# Substitutions in a minibinder against StuA

The target is the HTH APSES-type domain of cell pattern formation-associated protein StuA from Emericella nidulans.

Target sequence: RVTATLWEDEGSLCYQVEAKGVCVARREDNGMINGTKLLNVAGMTRGRRDGILKSEKVRNVVKIGPMHLKGVWIPFDRALEFANKEKITDLLYPLFVQHISNLLYHP

Starting binder sequence: MSKMERFRERKRSEFRRLLRRLRESGGSPRYLIRSYLITMKWDYLAMMQGDDDDDAFFDGEESSEERRARERRERQQ

Here is the predicted structure of the unmutated complex.
């Protein structure tokens, strides 16, 4: 199940997937994924999660705006690598498909 | 003020801002209202997970918002 919202502050659509009670988003304009929320699905402590994200060479920090979109955004390929390492890719799989807009849920 | 009351106040403020945007843009009110309701659902989930203070360890790092503001100032110079 995939939802989409307008992220006005960043000028992009965002797609959302829920796993283990955590919402993980992918922005449409550049494919970046919220690494903070992704590592929360993996059950990491705040300290470990933040340490990993601080070591990322390419990252974008969002401090203001919707709560589920705040955090450290990382490139699509890096997010997929983490999901594979933590064995949560299947839980988040729609987030990693190429044409995620084809999976939108419209109630 | 409780955590839930602060959350509700923030969401009411965001809703008023959304309504102003709808009037200014002439955009489809149904789509924008639906986007707001979906955002509220996901933010409620985030609040229940304790995510409302996630950014503490990146103190001093330029955020996306700060970078865009700096770039706008540089273009005006």
């Amino acid at each position: 199940r995939v939802t989409a919202t307008l992220w006005e502050d960043e000028g992009s659509l965002c797609y959302q997937v829920e796993a283990k009670g955590v919402c993980v988003a992918r922005r449409e304009d550049n494919g970046m994924i919220n690494g903070t929320k992704l590592l929360n699905v993996a059950g990491m402590t705040r300290g470990r999660r933040d340490g990993i994200l601080k070591s990322e060479k390419v990252r974008n920090v969002v401090k203001i705006g919707p709560m589920h979109l705040k955090g450290v955004w990382i490139p699509f390929d890096r997010a997929l690598e983490f999901a594979n390492k933590e064995k949560i890719t299947d839980l988040l799989y729609p987030l990693f498909v190429q044409h995620i807009s084809n999976l939108l849920y419209h109630p | 003020m409780s955590k839930m009351e602060r959350f509700r106040e923030r969401k009411r403020s965001e809703f008023r801002r959304l309504l102003r945007r709808l009037r200014e843009s002439g955009g489809s009110p149904r789509y924008l209202i639906r986007s707001y309701l979906i955002t509220m659902k996901w933010d409620y989930l985030a609040m229940m997970q304790g995510d409302d203070d996630d950014d503490a360890f990146f103190d001093g790092e330029e955020s996306s918002e700060e970078r865009r503001a700096r770039e706008r100032r540089e273009r005006q110079q």

All structures and binding changes described here are computational predictions, and none is confirmed by measurement.

1. S63D changes a binder loop serine that rests against target Lys63. The modelled interface is plausibly as stable as before, so the parent sequence stays. Asp63 also reaches target Val61, but a few contacts disappear elsewhere, which may offset any gain.

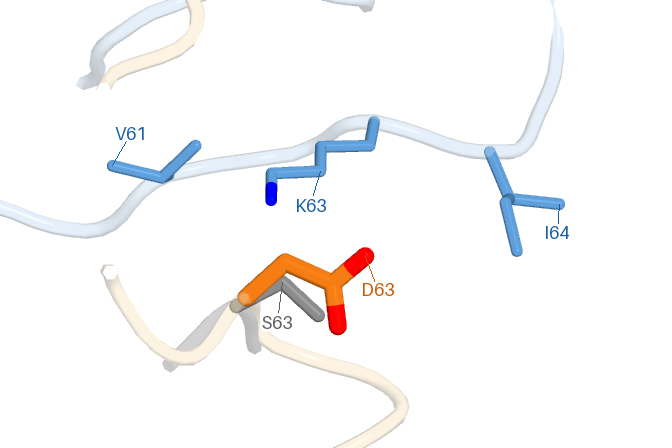
S63D beside target Val61, Lys63 and Ile64, with the old side chain gray, the new one orange and target residues blue. Dashes in these pictures mark polar contacts in a single prediction; the text counts only contacts that most of the models share.

2. L32M replaces a leucine in the binder's second helix that only grazes target Leu6. In silico, it should not alter affinity, and it is not kept. Met32 merely brushes target Glu8, suggesting a peripheral position.

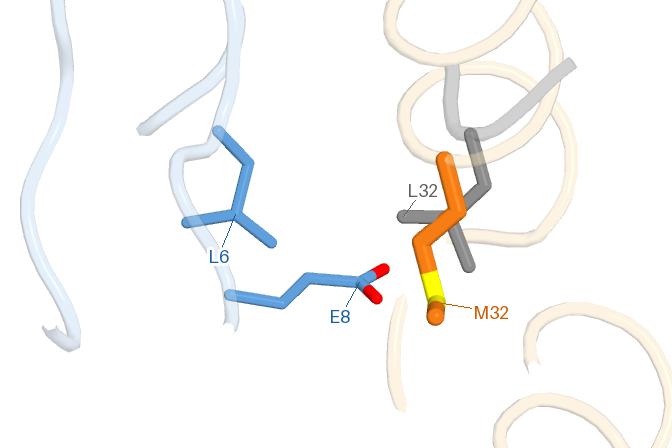
L32M with target Leu6 and Glu8.

3. T39L changes a second-helix threonine lying against target Pro66 and His68, and S64Q a third-helix serine that hydrogen-bonds to target Glu10 and the Val61 backbone. With both, the binder is predicted to bind far worse, and the parent sequence stays. No reliable bound structure emerges. The larger side chains may crowd the interface, but their effects cannot be separated.

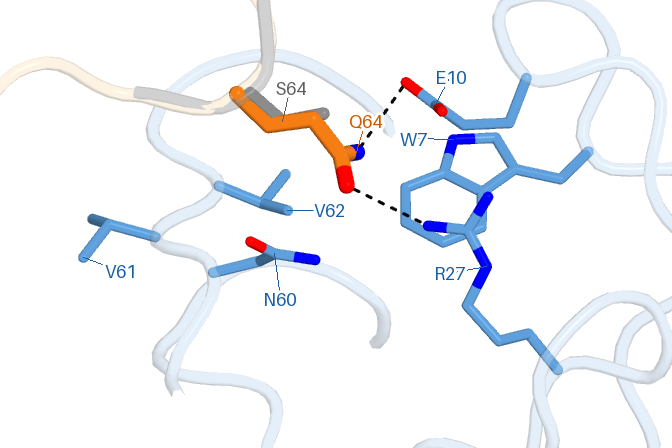
S64Q among target Trp7, Glu10, Arg27, Asn60, Val61 and Val62.

4. Y31F and Q49R alter the second helix, where Tyr31 skims target Leu6 and Leu13 and Gln49 meets target Gly21. The variant is predicted to be affinity-enhancing and becomes the parent sequence. Phe31 settles against target Thr5 and Leu13, while Arg49 adds a hydrogen bond to the Gly21 backbone. Losing the hydroxyl may suit the ring to this partly nonpolar patch, though either substitution could be responsible.

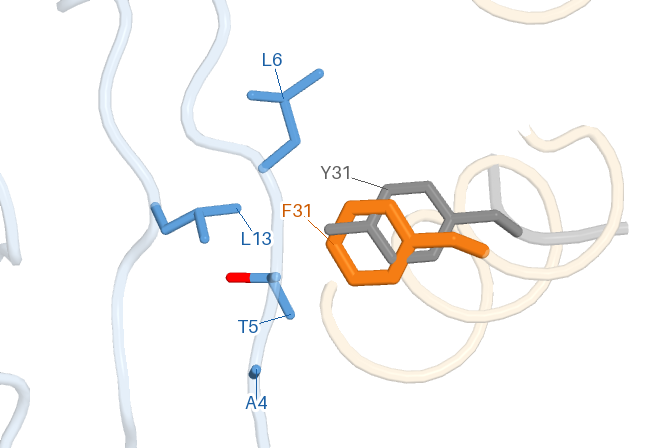
Y31F with target Ala4, Thr5, Leu6 and Leu13.

5. R10F, D51E and E65Q come together. First-helix Arg10 hydrogen-bonds to the target's Gly65 backbone near Lys70, loop Asp51 grazes target Lys37 and Met67, and third-helix Glu65 hydrogen-bonds to the target backbone at Lys63 and Ile64. Predicted binding is improved, and all three are carried forward. Phe10 lies against target Gly65 and Pro66, Glu51 forms a salt bridge with Lys37, and Gln65 keeps both hydrogen bonds while touching target Val62. Less repulsion near Lys70 and glutamate's longer reach are plausible reasons, neither tested alone.

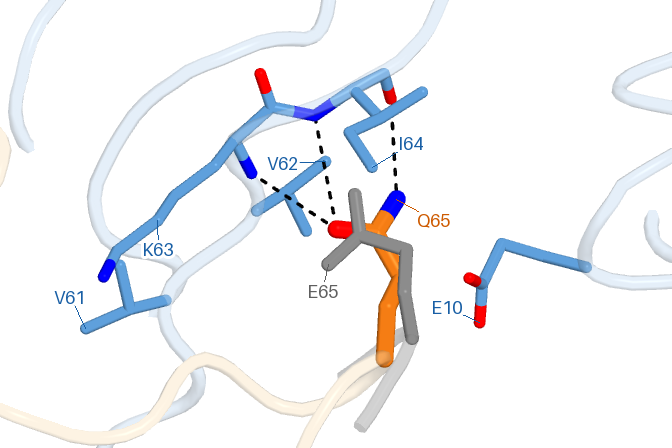
E65Q with target Glu10 and Val61 through Ile64.

6. R20H, D43F and S63E change a first-helix arginine paired with target Glu8, a second-helix aspartate hydrogen-bonded to target Met67 and His68, and the loop serine touching target Val61 and Lys63. The modelled complex binds slightly less tightly, so the parent sequence stays. His20 has no lasting contact, and Phe43 touches target Pro66 and Met67 without hydrogen bonds. These losses may outweigh the bonds Glu63 gains to the target backbone.

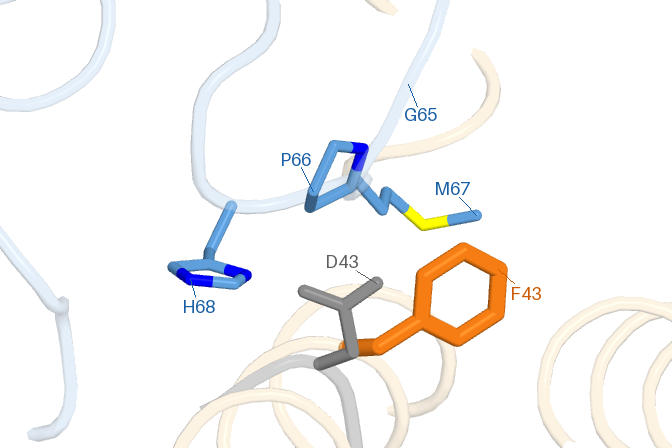
D43F with target Gly65, Pro66, Met67 and His68.

7. W42L and D43H alter second-helix neighbors. Trp42 hydrogen-bonds to target Thr3 and covers Gln16, Glu18, Cys23 and His68, while Asp43 engages target Pro66 through His68. The computed interface is plausibly as stable as before, and the pair is not kept. The smaller Leu42 gives up Thr3 and Glu18, while His43 retains a hydrogen bond to the Met67 backbone. An even result for a pair can hide opposing effects.

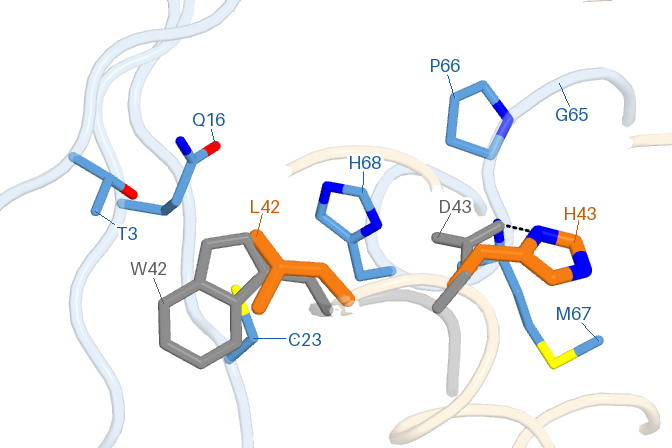
W42L and D43H with target Thr3, Gln16, Cys23 and Gly65 through His68.

8. S35D and I38S change second-helix residues that both touch target Thr5. Ser35 also hydrogen-bonds to the target's Leu6 backbone, and Ile38 meets target Thr3. In silico, the pair should sharply lower affinity, and it is dropped. No dependable binding arrangement is found. Aspartate may place a charge against the target strand while serine removes nonpolar cover.

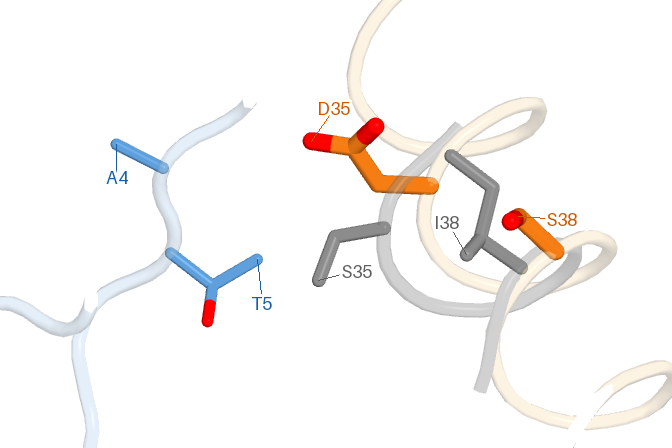
S35D and I38S near target Ala4 and Thr5, with the old binder overlaid on the new pose.

9. D55E and A56D replace binder loop residues with no persistent target contact. With both, the binder is expected to bind about equally well, so the parent sequence stays. Glu55 forms a salt bridge with target Lys70, and Asp56 a backbone hydrogen bond with target Arg46. Such polar contacts may barely repay the cost of shedding water and ordering a loop.

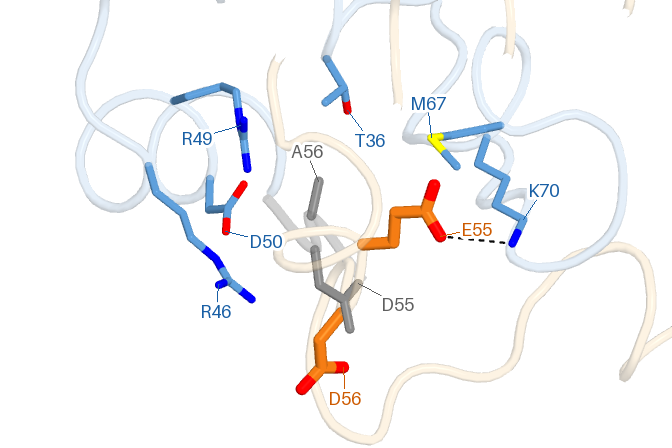
D55E and A56D with target Thr36, Arg46, Arg49, Asp50, Met67 and Lys70.

10. D43H alone replaces the aspartate that touches target Pro66 and hydrogen-bonds to Met67 and His68. The variant is predicted to be affinity-enhancing and becomes the parent sequence. His43 lies against Pro66 and Met67, with backbone hydrogen bonds involving Met67 and His68. The contacts do not clearly explain the gain, though histidine offers a ring that, unlike phenylalanine's, can hydrogen-bond. Comparison with variant 7 suggests that W42L cancels this benefit. Binder Trp42 loses its bond to target Thr3 here too, so its value probably lies in its bulk.

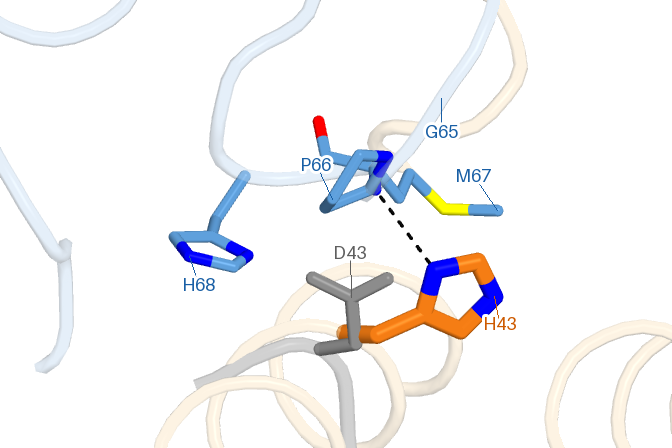
D43H with target Gly65, Pro66, Met67 and His68.

11. F58W enlarges a binder loop residue nestled among target Asp50, Leu53, Lys54, Val61 and Val72. Predicted binding is essentially unchanged, and Phe58 stays. Tryptophan keeps those contacts, reaches target Arg59 and hydrogen-bonds to Asp50, but nearby loop contacts shift. Phenylalanine may already fill the site adequately.

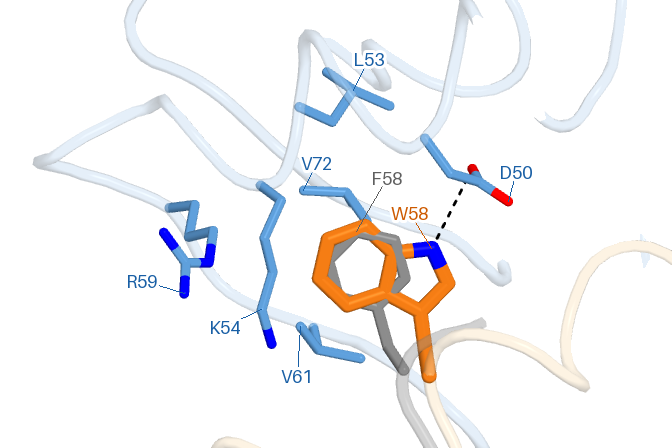
F58W among target Asp50, Leu53, Lys54, Arg59, Val61 and Val72.

12. E14Q, R17Y and Q65E come next. In the first helix, Glu14 has no stable partner and Arg17 forms salt bridges with target Glu8 and Asp9. Binder Gln65 hydrogen-bonds to the target's Ile64 backbone. The modelled complex binds about as tightly as with the parent sequence, which stays. Tyr17 touches Glu8 and hydrogen-bonds to Asp9, perhaps compensating for the lost bridges. Glu65 regains a bond to the target's Lys63 backbone but sits near the like-charged target Glu10.

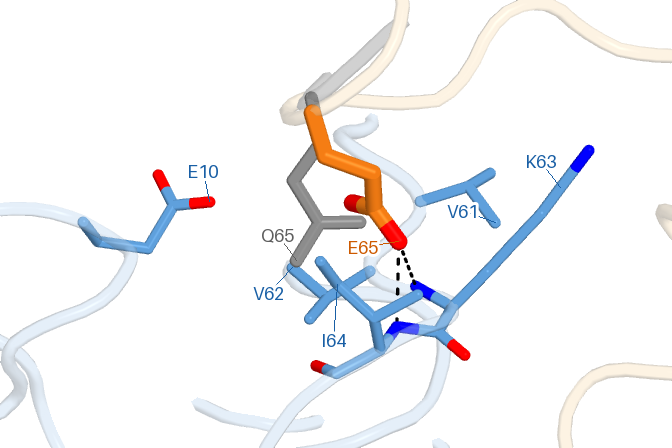
Q65E with target Glu10 and Val61 through Ile64.

13. R21F replaces a first-helix arginine paired with target Glu8, and F58L the loop ring nestled beside target Leu53. The modelled interface is plausibly less stable, and neither is kept. Phe21 touches target Leu6 and Glu8 without a salt bridge. Leu58 holds target Val61 and Val72 but loses Asp50, Leu53 and Lys54. The missing charge pair, an underfilled site or both could explain the decline.

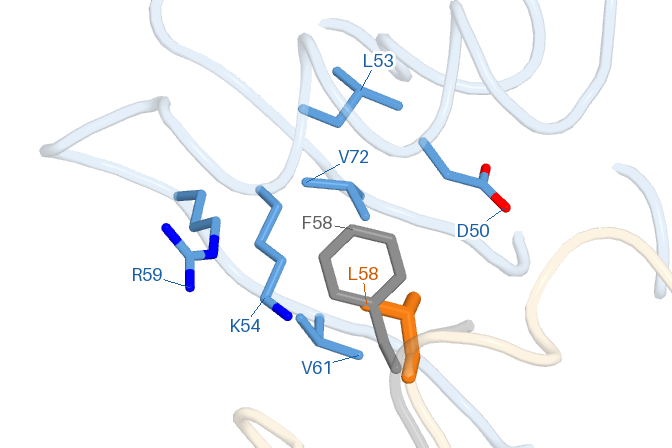
F58L among target Asp50, Leu53, Lys54, Arg59, Val61 and Val72.

14. D53F and F57K alter the binder loop, where Asp53 makes a backbone hydrogen bond with target Arg46 and Phe57 leans on target Asp50 and Lys54. With both, the binder is predicted to bind far worse, so the parent sequence stays. The bound structure is too uncertain to interpret. Removing an acid and adding a lysine may weaken attraction to this basic surface, and losing the ring at 57 may cost packing.

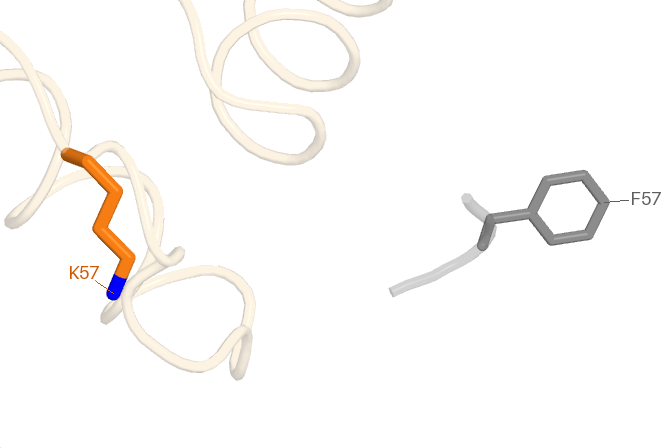
F57K with the old binder overlaid on the new pose and no target residue near enough to draw.

15. I38T changes the isoleucine covering target Thr3 and Thr5, and S64E the serine whose backbone bonds to that of target Val61. In silico, the pair should not alter affinity, and it is not kept. Thr38 retains only Thr5. Glu64 preserves the backbone bond and adds a hydrogen bond to target Asn60, perhaps offset by repulsion from target Glu10. Position 64 can thus take a longer side chain, which hints that T39L is the costlier part of variant 3.

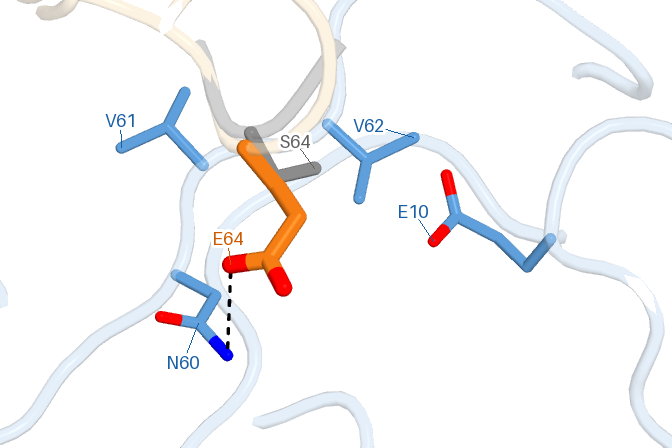
S64E with target Glu10, Asn60, Val61 and Val62.

16. S63M, E66Q and R67N sit around the start of the third helix. Ser63 touches target Lys63, Glu66 forms a salt bridge with it, and Arg67 hydrogen-bonds to target Asn60. The variant is predicted to be affinity-preserving, and the parent sequence stays. Met63 still touches Lys63, while Gln66 and Asn67 lose the polar links, suggesting that these contribute little.

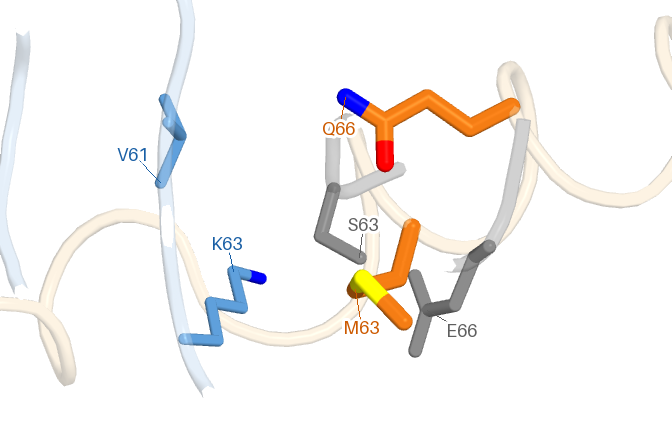
S63M and E66Q near target Val61 and Lys63, with the old binder overlaid on the new pose.

The best design is variant 10, which carries R10F, Y31F, D43H, Q49R, D51E and E65Q and is predicted to bind far better than the start.

Final binder sequence: MSKMERFREFKRSEFRRLLRRLRESGGSPRFLIRSYLITMKWHYLAMMRGEDDDDAFFDGEESSQERRARERRERQQ

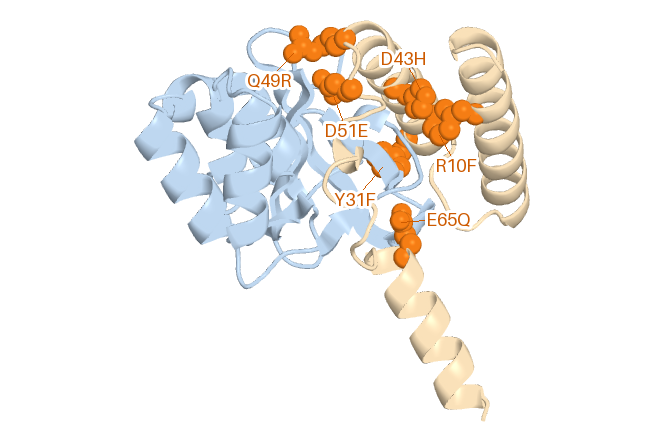
The final complex, with the target pale blue, the binder pale orange and side chains that differ from the start as orange spheres.

The predictions favor a binder whose second helix covers the target's strands and its Pro66 to His68 segment. Histidine at binder position 43 has the most direct support, followed by tryptophan at 42. Ser35, Thr39 and a branched side chain at 38 look worth retaining. Phe31 with Arg49, and Phe10 with Glu51 and Gln65, are supported only as groups.

In the binder loop, the predictions favor acidic residues facing target Lys37, Arg46 and Arg49, phenylalanine at 57, and a large aromatic at 58. Binder Arg21 supplies a matching charge for target Glu8, while binder positions 32, 55, 56, 63, 66 and 67 appear tolerant. The combinations predicted to cost most are T39L with S64Q, S35D with I38S, and D53F with F57K. The results also caution against shrinking the rings at 42 and 58, or assuming that an extra contact means tighter binding.